User: How can a small helical binder cover a surface of prolines and aromatic rings while satisfying the charges and backbone groups around them? The target is the magnesium transporter MgtE intracellular domain-containing protein from Bacilli bacterium.

Target sequence: MDIKKIIPFLDDESLNLLVDKALEGKISESELVYALPFLSQEHITKVYQAIVEKRITFKIEVLLPFMSEALVEDLYSKVINKETDIIDEAVILPFLKPDKIKSMFINYINKL

Starting minibinder, 82 residues: MEEIIKRLERAIENLLDKVENHKLSLEVLEIFLSIAEDFKEIMEDIIKTVPDGDEYRKELEALEKALEEVIEKFEEAIEKLQ

Backbone model:
Amino acid sequence: MDIKKIIPFLDDESLNLLVDKALEGKISESELVYALPFLSQEHITKVYQAIVEKRITFKIEVLLPFMSEALVEDLYSKVINKETDIIDEAVILPFLKPDKIKSMFINYINKL
Amino acid sequence: MEEIIKRLERAIENLLDKVENHKLSLEVLEIFLSIAEDFKEIMEDIIKTVPDGDEYRKELEALEKALEEVIEKFEEAIEKLQ
């Protein structure tokens, strides 16, 4: 079955199942990429957590545009604290608000 | 169909927001352009399944035109970085 052709026609229940299978590593990266525009923020959060926890392998840079501000901040915090090495911190910077960058820097420098 | 149209509209709005409201690297812009182009192919396939007189056809064609504009913006952004 060419799953990419049917993704736009899937209802929410079917999309939930697709995400569950992606989290089990049973959906290819190219298939998951096609689904991204149709996923809810809850779906995006689950995929993000699975990538960061190394439960699945997926290029996080492709997920970034669909991530909430909170998830982007979480990713950046994890990268600068060396909790994950899945992405270069410089790639994340354009997705952060300047005030948030300032706040994160101040928090970091005060802990030294 | 209504639900599909809502999802397509959100996807297009998300892509437009990213090209207009964020500074993206060349690598990221090329990835999003590829996604937008694949999305346009999906849109064309969907429109082919809808009869000419269907009430959703005009909405789908408007969304495809909006997506074409998004693709143009990504292409312009990429050109500026080259």

Reply: Every structure and outcome here comes from computation, not measurement. The starting binder has no reliable pose, so its contacts cannot be assigned. Residues belong to the binder unless marked as the target's.

User: Do p.Ile4Val in helix 1 and p.Ile31Tyr in helix 2 improve predicted binding?

Reply: No, they make predicted binding worse. With no dependable pose, the cause is unclear.

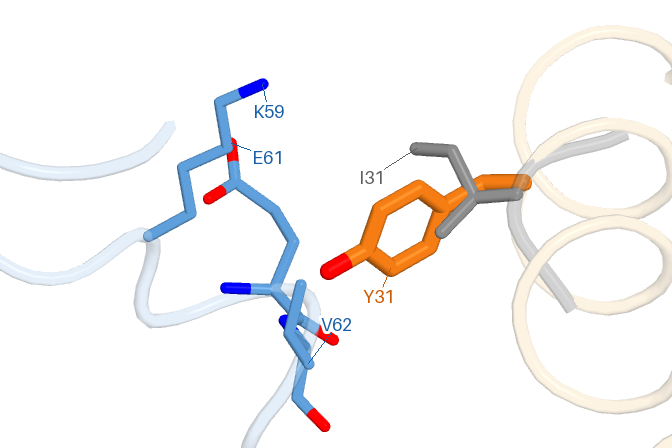
The p.Ile31Tyr site near target Lys59, Glu61 and Val62, with the old binder overlaid on the new pose (old side chain gray, new orange, target blue). Here and below, any dashes link polar atoms that lie close in one sampled model; the text follows the consensus of the predictions, so the two can differ.

User: Do p.Arg7Leu in helix 1 and p.Ile42Val in helix 2 weaken or strengthen modelled binding?

Reply: They weaken it in the model, and the binder's placement stays uncertain.

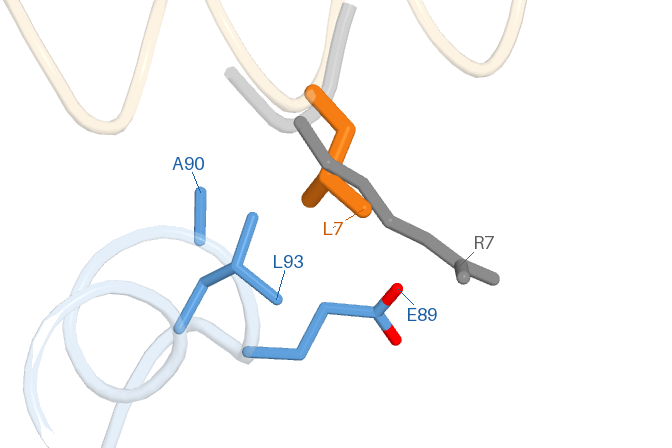
An overlay of p.Arg7Leu near target Glu89, Ala90 and Leu93.

User: Estimate whether p.Lys23Arg in the loop and p.Phe32Ala in helix 2 improve, impair or maintain binding.

Reply: They are predicted to impair it. No trustworthy contacts explain why.

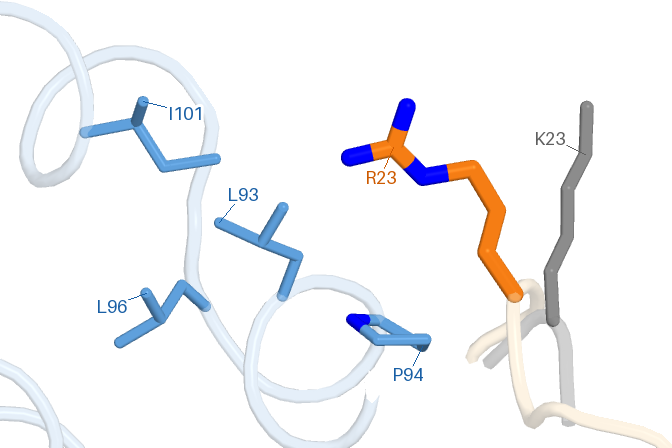
The p.Lys23Arg site with target Leu93, Pro94 and Leu96.

User: Do p.Ile31Arg and p.Phe39Arg, both in helix 2, improve predicted binding?

Reply: No, the prediction worsens. Two hydrophobic side chains become charged, but the pose is too uncertain to interpret.

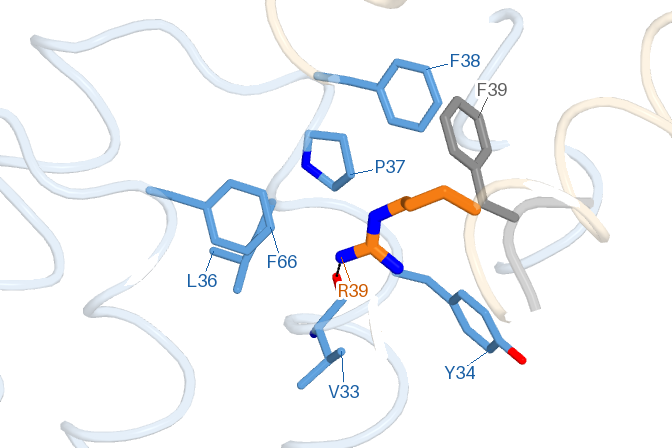
The p.Phe39Arg site with target Tyr34, Pro37 and Phe38.

User: Do p.Leu24Tyr in the loop and p.Ile31Phe weaken or strengthen computed binding?

Reply: Computed binding weakens, and the added rings leave the pose unresolved.

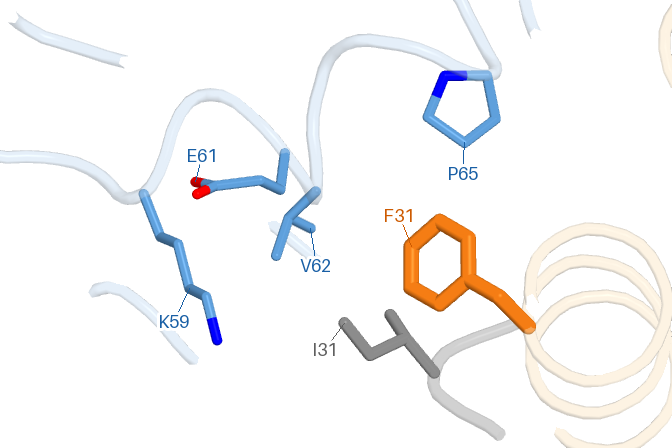
The p.Ile31Phe site with target Glu61, Val62 and Pro65.

User: Estimate the effect of p.Leu8Ser in helix 1 with p.Leu24Lys.

Reply: These polar replacements are expected to impair binding, again without a credible pose. The starting sequence remains the working design.

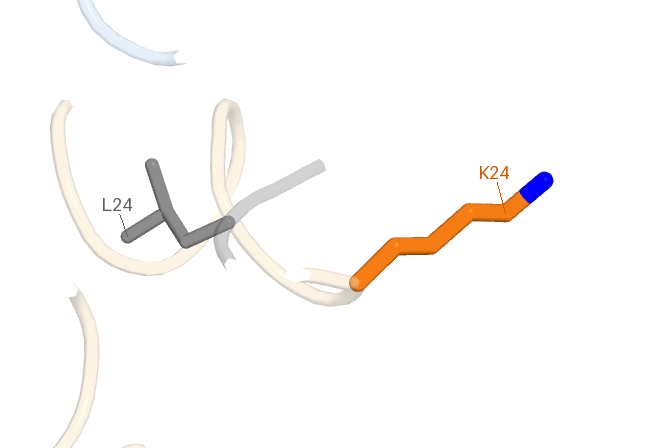
An overlay of p.Leu24Lys, with no target residue close enough to draw.

User: Do p.Glu3Arg and p.Arg7Asn in helix 1 improve predicted binding?

Reply: Yes, the prediction improves, and both enter the working design. A defined pose appears, with Arg3 hydrogen-bonding to the backbone of target Phe9 and resting against target Asp11. Asn7 bonds to the backbone of target Pro8 and Leu10 and touches target Pro8 and Phe38. Its short amide may help position the helix, though neither substitution is tested alone.

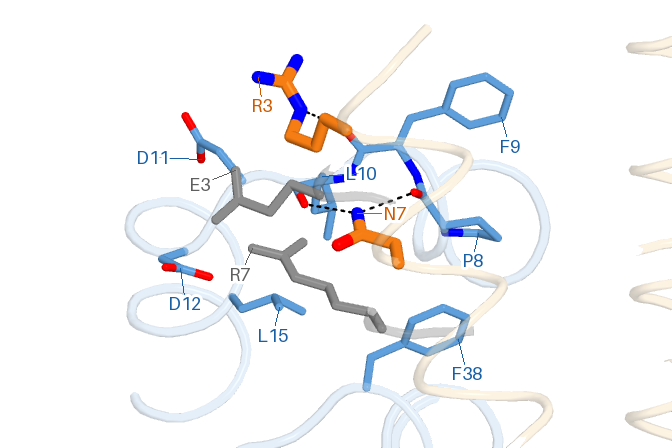
The p.Arg7Asn and p.Glu3Arg sites with target Pro8, Phe9, Leu10, Asp11 and Phe38.

User: In helix 1, Ile4 touches target Phe9, while Arg10 grazes target Asp12, Pro37 and Phe38. Do p.Ile4Ala and p.Arg10Lys weaken or strengthen modelled binding?

Reply: They greatly strengthen it in the model, and both are kept. Ala4 meets target Pro8 and Phe9, while Lys10 stays peripheral. Arg3 trades its backbone bond for packing against target Phe9 and Leu10, and Ile31 reaches target Val62. Alanine's small size plausibly lets the helix sit closer.

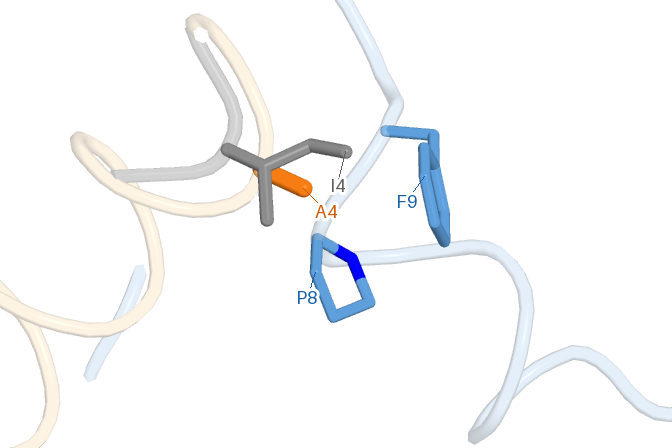
The p.Ile4Ala site with target Pro8 and Phe9.

User: Ala4 lies against target Pro8 and Phe9; Asp38 in helix 2 forms a salt bridge with target Lys4 and touches target Tyr34. Estimate the effect of p.Ala4Arg with p.Asp38Thr.

Reply: They severely impair predicted binding. The pose shifts, with Arg4 against target Phe9 and Phe38, and Thr38 against target Val33 and Tyr34. Added bulk and the lost salt bridge could both contribute.

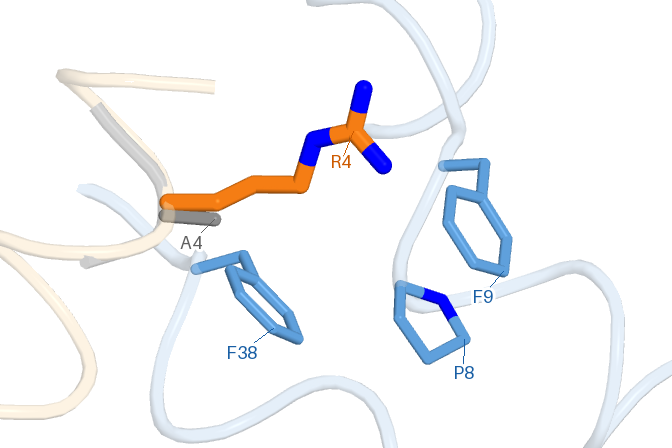
An overlay of p.Ala4Arg near target Pro8, Phe9 and Phe38.

User: Asn14 in helix 1 bonds to the backbone of target Pro37 and touches that residue and target Phe66. Phe39 contacts target Tyr34, Pro37 and Phe38. Do p.Asn14Leu and p.Phe39Trp improve predicted binding?

Reply: No, the prediction is far worse. Leu14 retains only target Phe66, and Trp39 loses target Tyr34. Leucine cannot replace the amide's hydrogen bond, and tryptophan may be too large here.

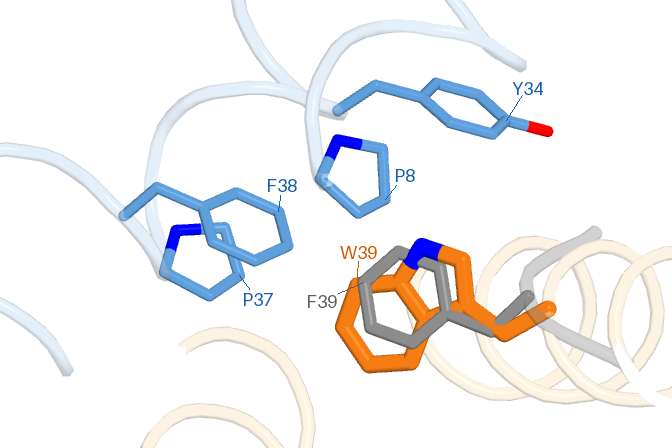
The p.Phe39Trp site with target Pro8, Tyr34, Pro37 and Phe38.

User: Lys23 just brushes target Phe95, and Phe39 sits against target Tyr34, Pro37 and Phe38. Do p.Lys23Pro and p.Phe39Tyr weaken or strengthen computed binding?

Reply: Computed binding strengthens, and both join the working design. Pro23 nestles against target Pro94 and Phe95. Tyr39 keeps the ring contacts and adds a hydrogen bond to the backbone of target Tyr34. Ser25 bonds to target Glu61, while Val28 and Phe32 meet target Val62. A stiffer loop and the added hydroxyl may both help.

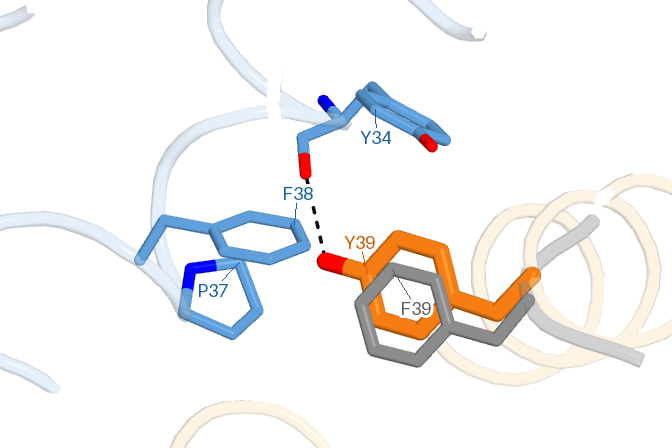
The p.Phe39Tyr site with target Tyr34, Pro37 and Phe38.

User: Asp38 pairs with target Lys4 and touches target Tyr34; Ile46 in helix 2 contacts target Phe9. Estimate the effect of p.Asp38Gly with p.Ile46Leu.

Reply: They are expected to impair binding. Leu46 keeps its partner and the Gly38 backbone bonds to target Tyr34, but the salt bridge disappears. That loss, or glycine's tendency to loosen helices, may be responsible.

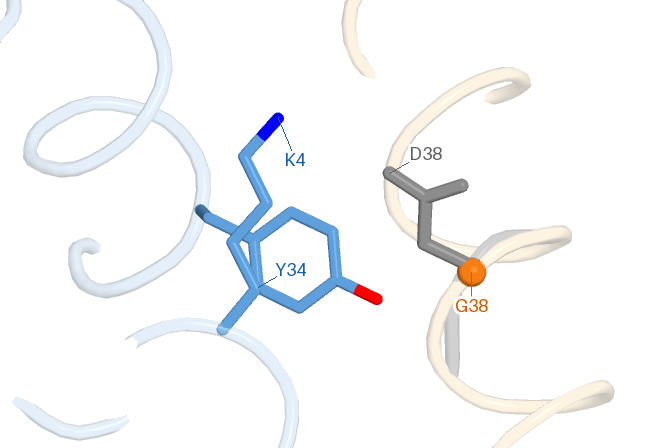
The p.Asp38Gly site with target Lys4 and Tyr34.

User: Leu8 touches target Pro8 and Phe38, and Asp45 in helix 2 forms a salt bridge with target Lys5. Do p.Leu8Phe and p.Asp45Glu improve predicted binding?

Reply: No, predicted binding worsens. Both positions keep their partners, so the contacts do not explain it.

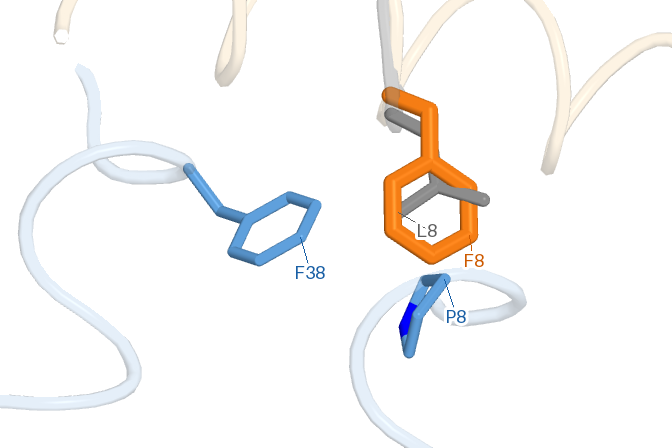
The p.Leu8Phe site with target Pro8 and Phe38.

User: His22 in the loop rests on target Phe95, and Ile46 on target Phe9. Do p.His22Lys and p.Ile46Leu weaken or strengthen modelled binding?

Reply: Neither; the prediction is about steady, and the working design stands. Lys22 skims target Pro94 and Leu46 meets target Pro8 and Phe38, but the pose differs, which obscures their individual effects.

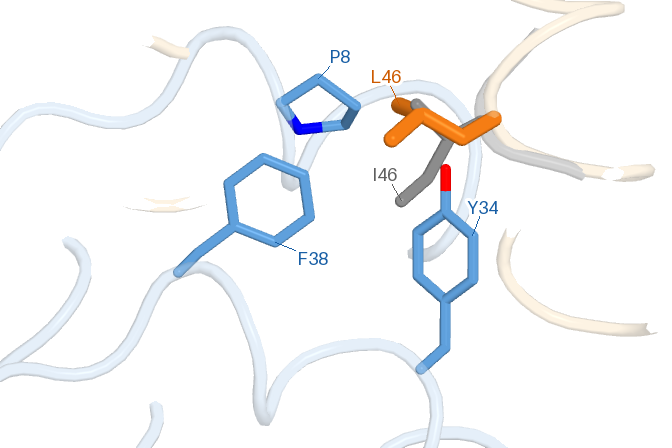
An overlay of p.Ile46Leu near target Pro8, Tyr34 and Phe38.

User: Ile35 in helix 2 covers target Val33, Tyr34 and Pro37, while Asp45 pairs with target Lys5. Estimate the effect of p.Ile35Val with p.Asp45Glu.

Reply: They roughly maintain predicted binding and are not kept. Val35 touches only target Tyr34, and Glu45 preserves the salt bridge, suggesting that either acid can serve there.

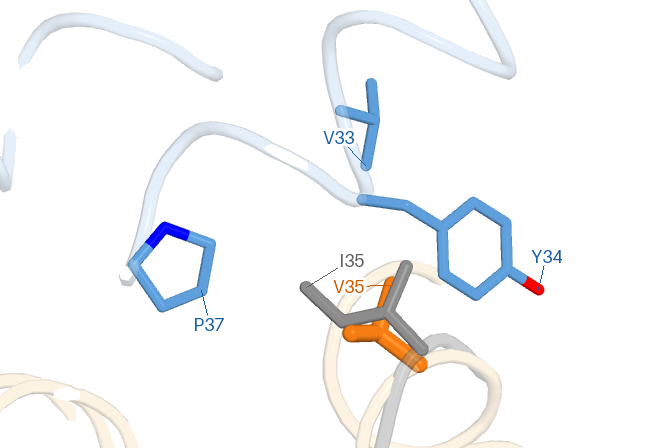
The p.Ile35Val site with target Val33, Tyr34 and Pro37.

User: Ala11 in helix 1 contacts target Pro37 and Phe38; Phe32 contacts target Val62, Pro65 and Phe66. Do p.Ala11Met and p.Phe32Trp improve predicted binding?

Reply: No, the prediction is much worse. Met11 keeps the same partners, while Trp32 gains target Val33, Leu36 and Pro37 but loses target Pro65. Leu8, Asn14 and Pro23 all lose packing, so the extra bulk may wedge the surfaces apart.

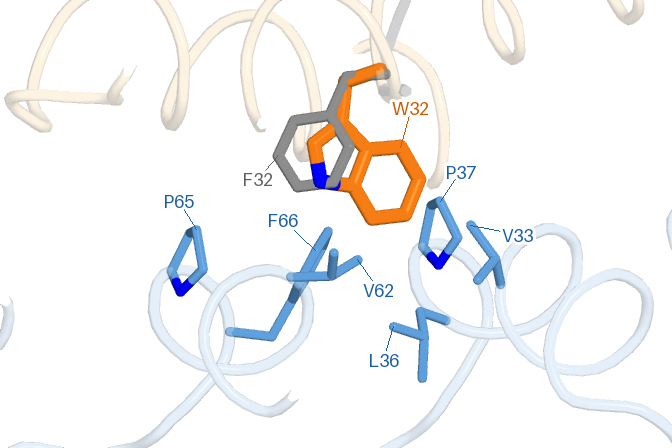
The p.Phe32Trp site with target Val33, Leu36, Pro37, Val62, Pro65 and Phe66.

User: Leu8 meets target Pro8 and Phe38, while Ser34 in helix 2 has no consistent partner. Do p.Leu8Phe and p.Ser34Gly weaken or strengthen computed binding?

Reply: Computed binding weakens. Phe8 keeps those contacts and Gly34 gains none, but Ile35 loses target Pro37 and Asp45 loses its salt bridge. Both variants carrying Phe8 fare worse, hinting that the ring fits poorly, though glycine may also contribute.

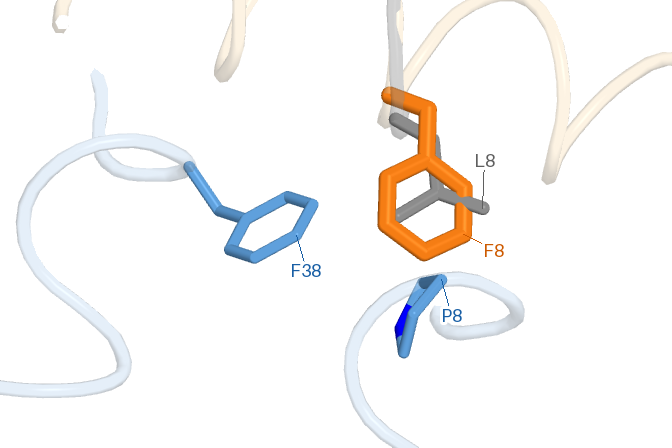
The p.Leu8Phe site in this variant, with target Pro8 and Phe38.

User: Which design comes out best overall?

Reply: The one combining p.Glu3Arg, p.Ile4Ala, p.Arg7Asn, p.Arg10Lys, p.Lys23Pro and p.Phe39Tyr. It has a confidently modelled interface and far better predicted binding than the start.

Final sequence: MERAIKNLEKAIENLLDKVENHPLSLEVLEIFLSIAEDYKEIMEDIIKTVPDGDEYRKELEALEKALEEVIEKFEEAIEKLQ

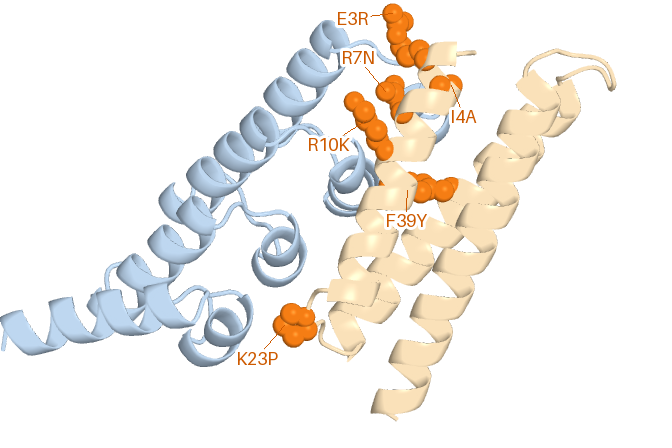
The final complex, with the target pale blue, the binder pale orange and the substituted side chains as orange spheres.

User: What does this target want from a binder?

Reply: The predictions favor close packing over its prolines and aromatic rings, with hydrogen bonds to its backbone. Because the substitutions come in pairs, preferences at single positions are inferences.

On helix 1, they favor small Ala4 and Ala11 and aliphatic Leu8 against the patch formed by target Pro8, Phe9, Pro37 and Phe38, with Arg3 alongside and the amides of Asn7 and Asn14 reaching the target backbone. In the loop, Pro23 suits target Pro94 and Phe95. On helix 2, Phe32 covers target Val62, Pro65 and Phe66, Tyr39 combines a ring with a hydrogen bond, and acids at positions 38 and 45 meet target Lys4 and Lys5.

The predictions argue against bulkier residues at positions 4, 8 and 11, tryptophan at 32 or 39, glycine in helix 2, and giving up the Asn14 hydrogen bond or the Asp38 salt bridge.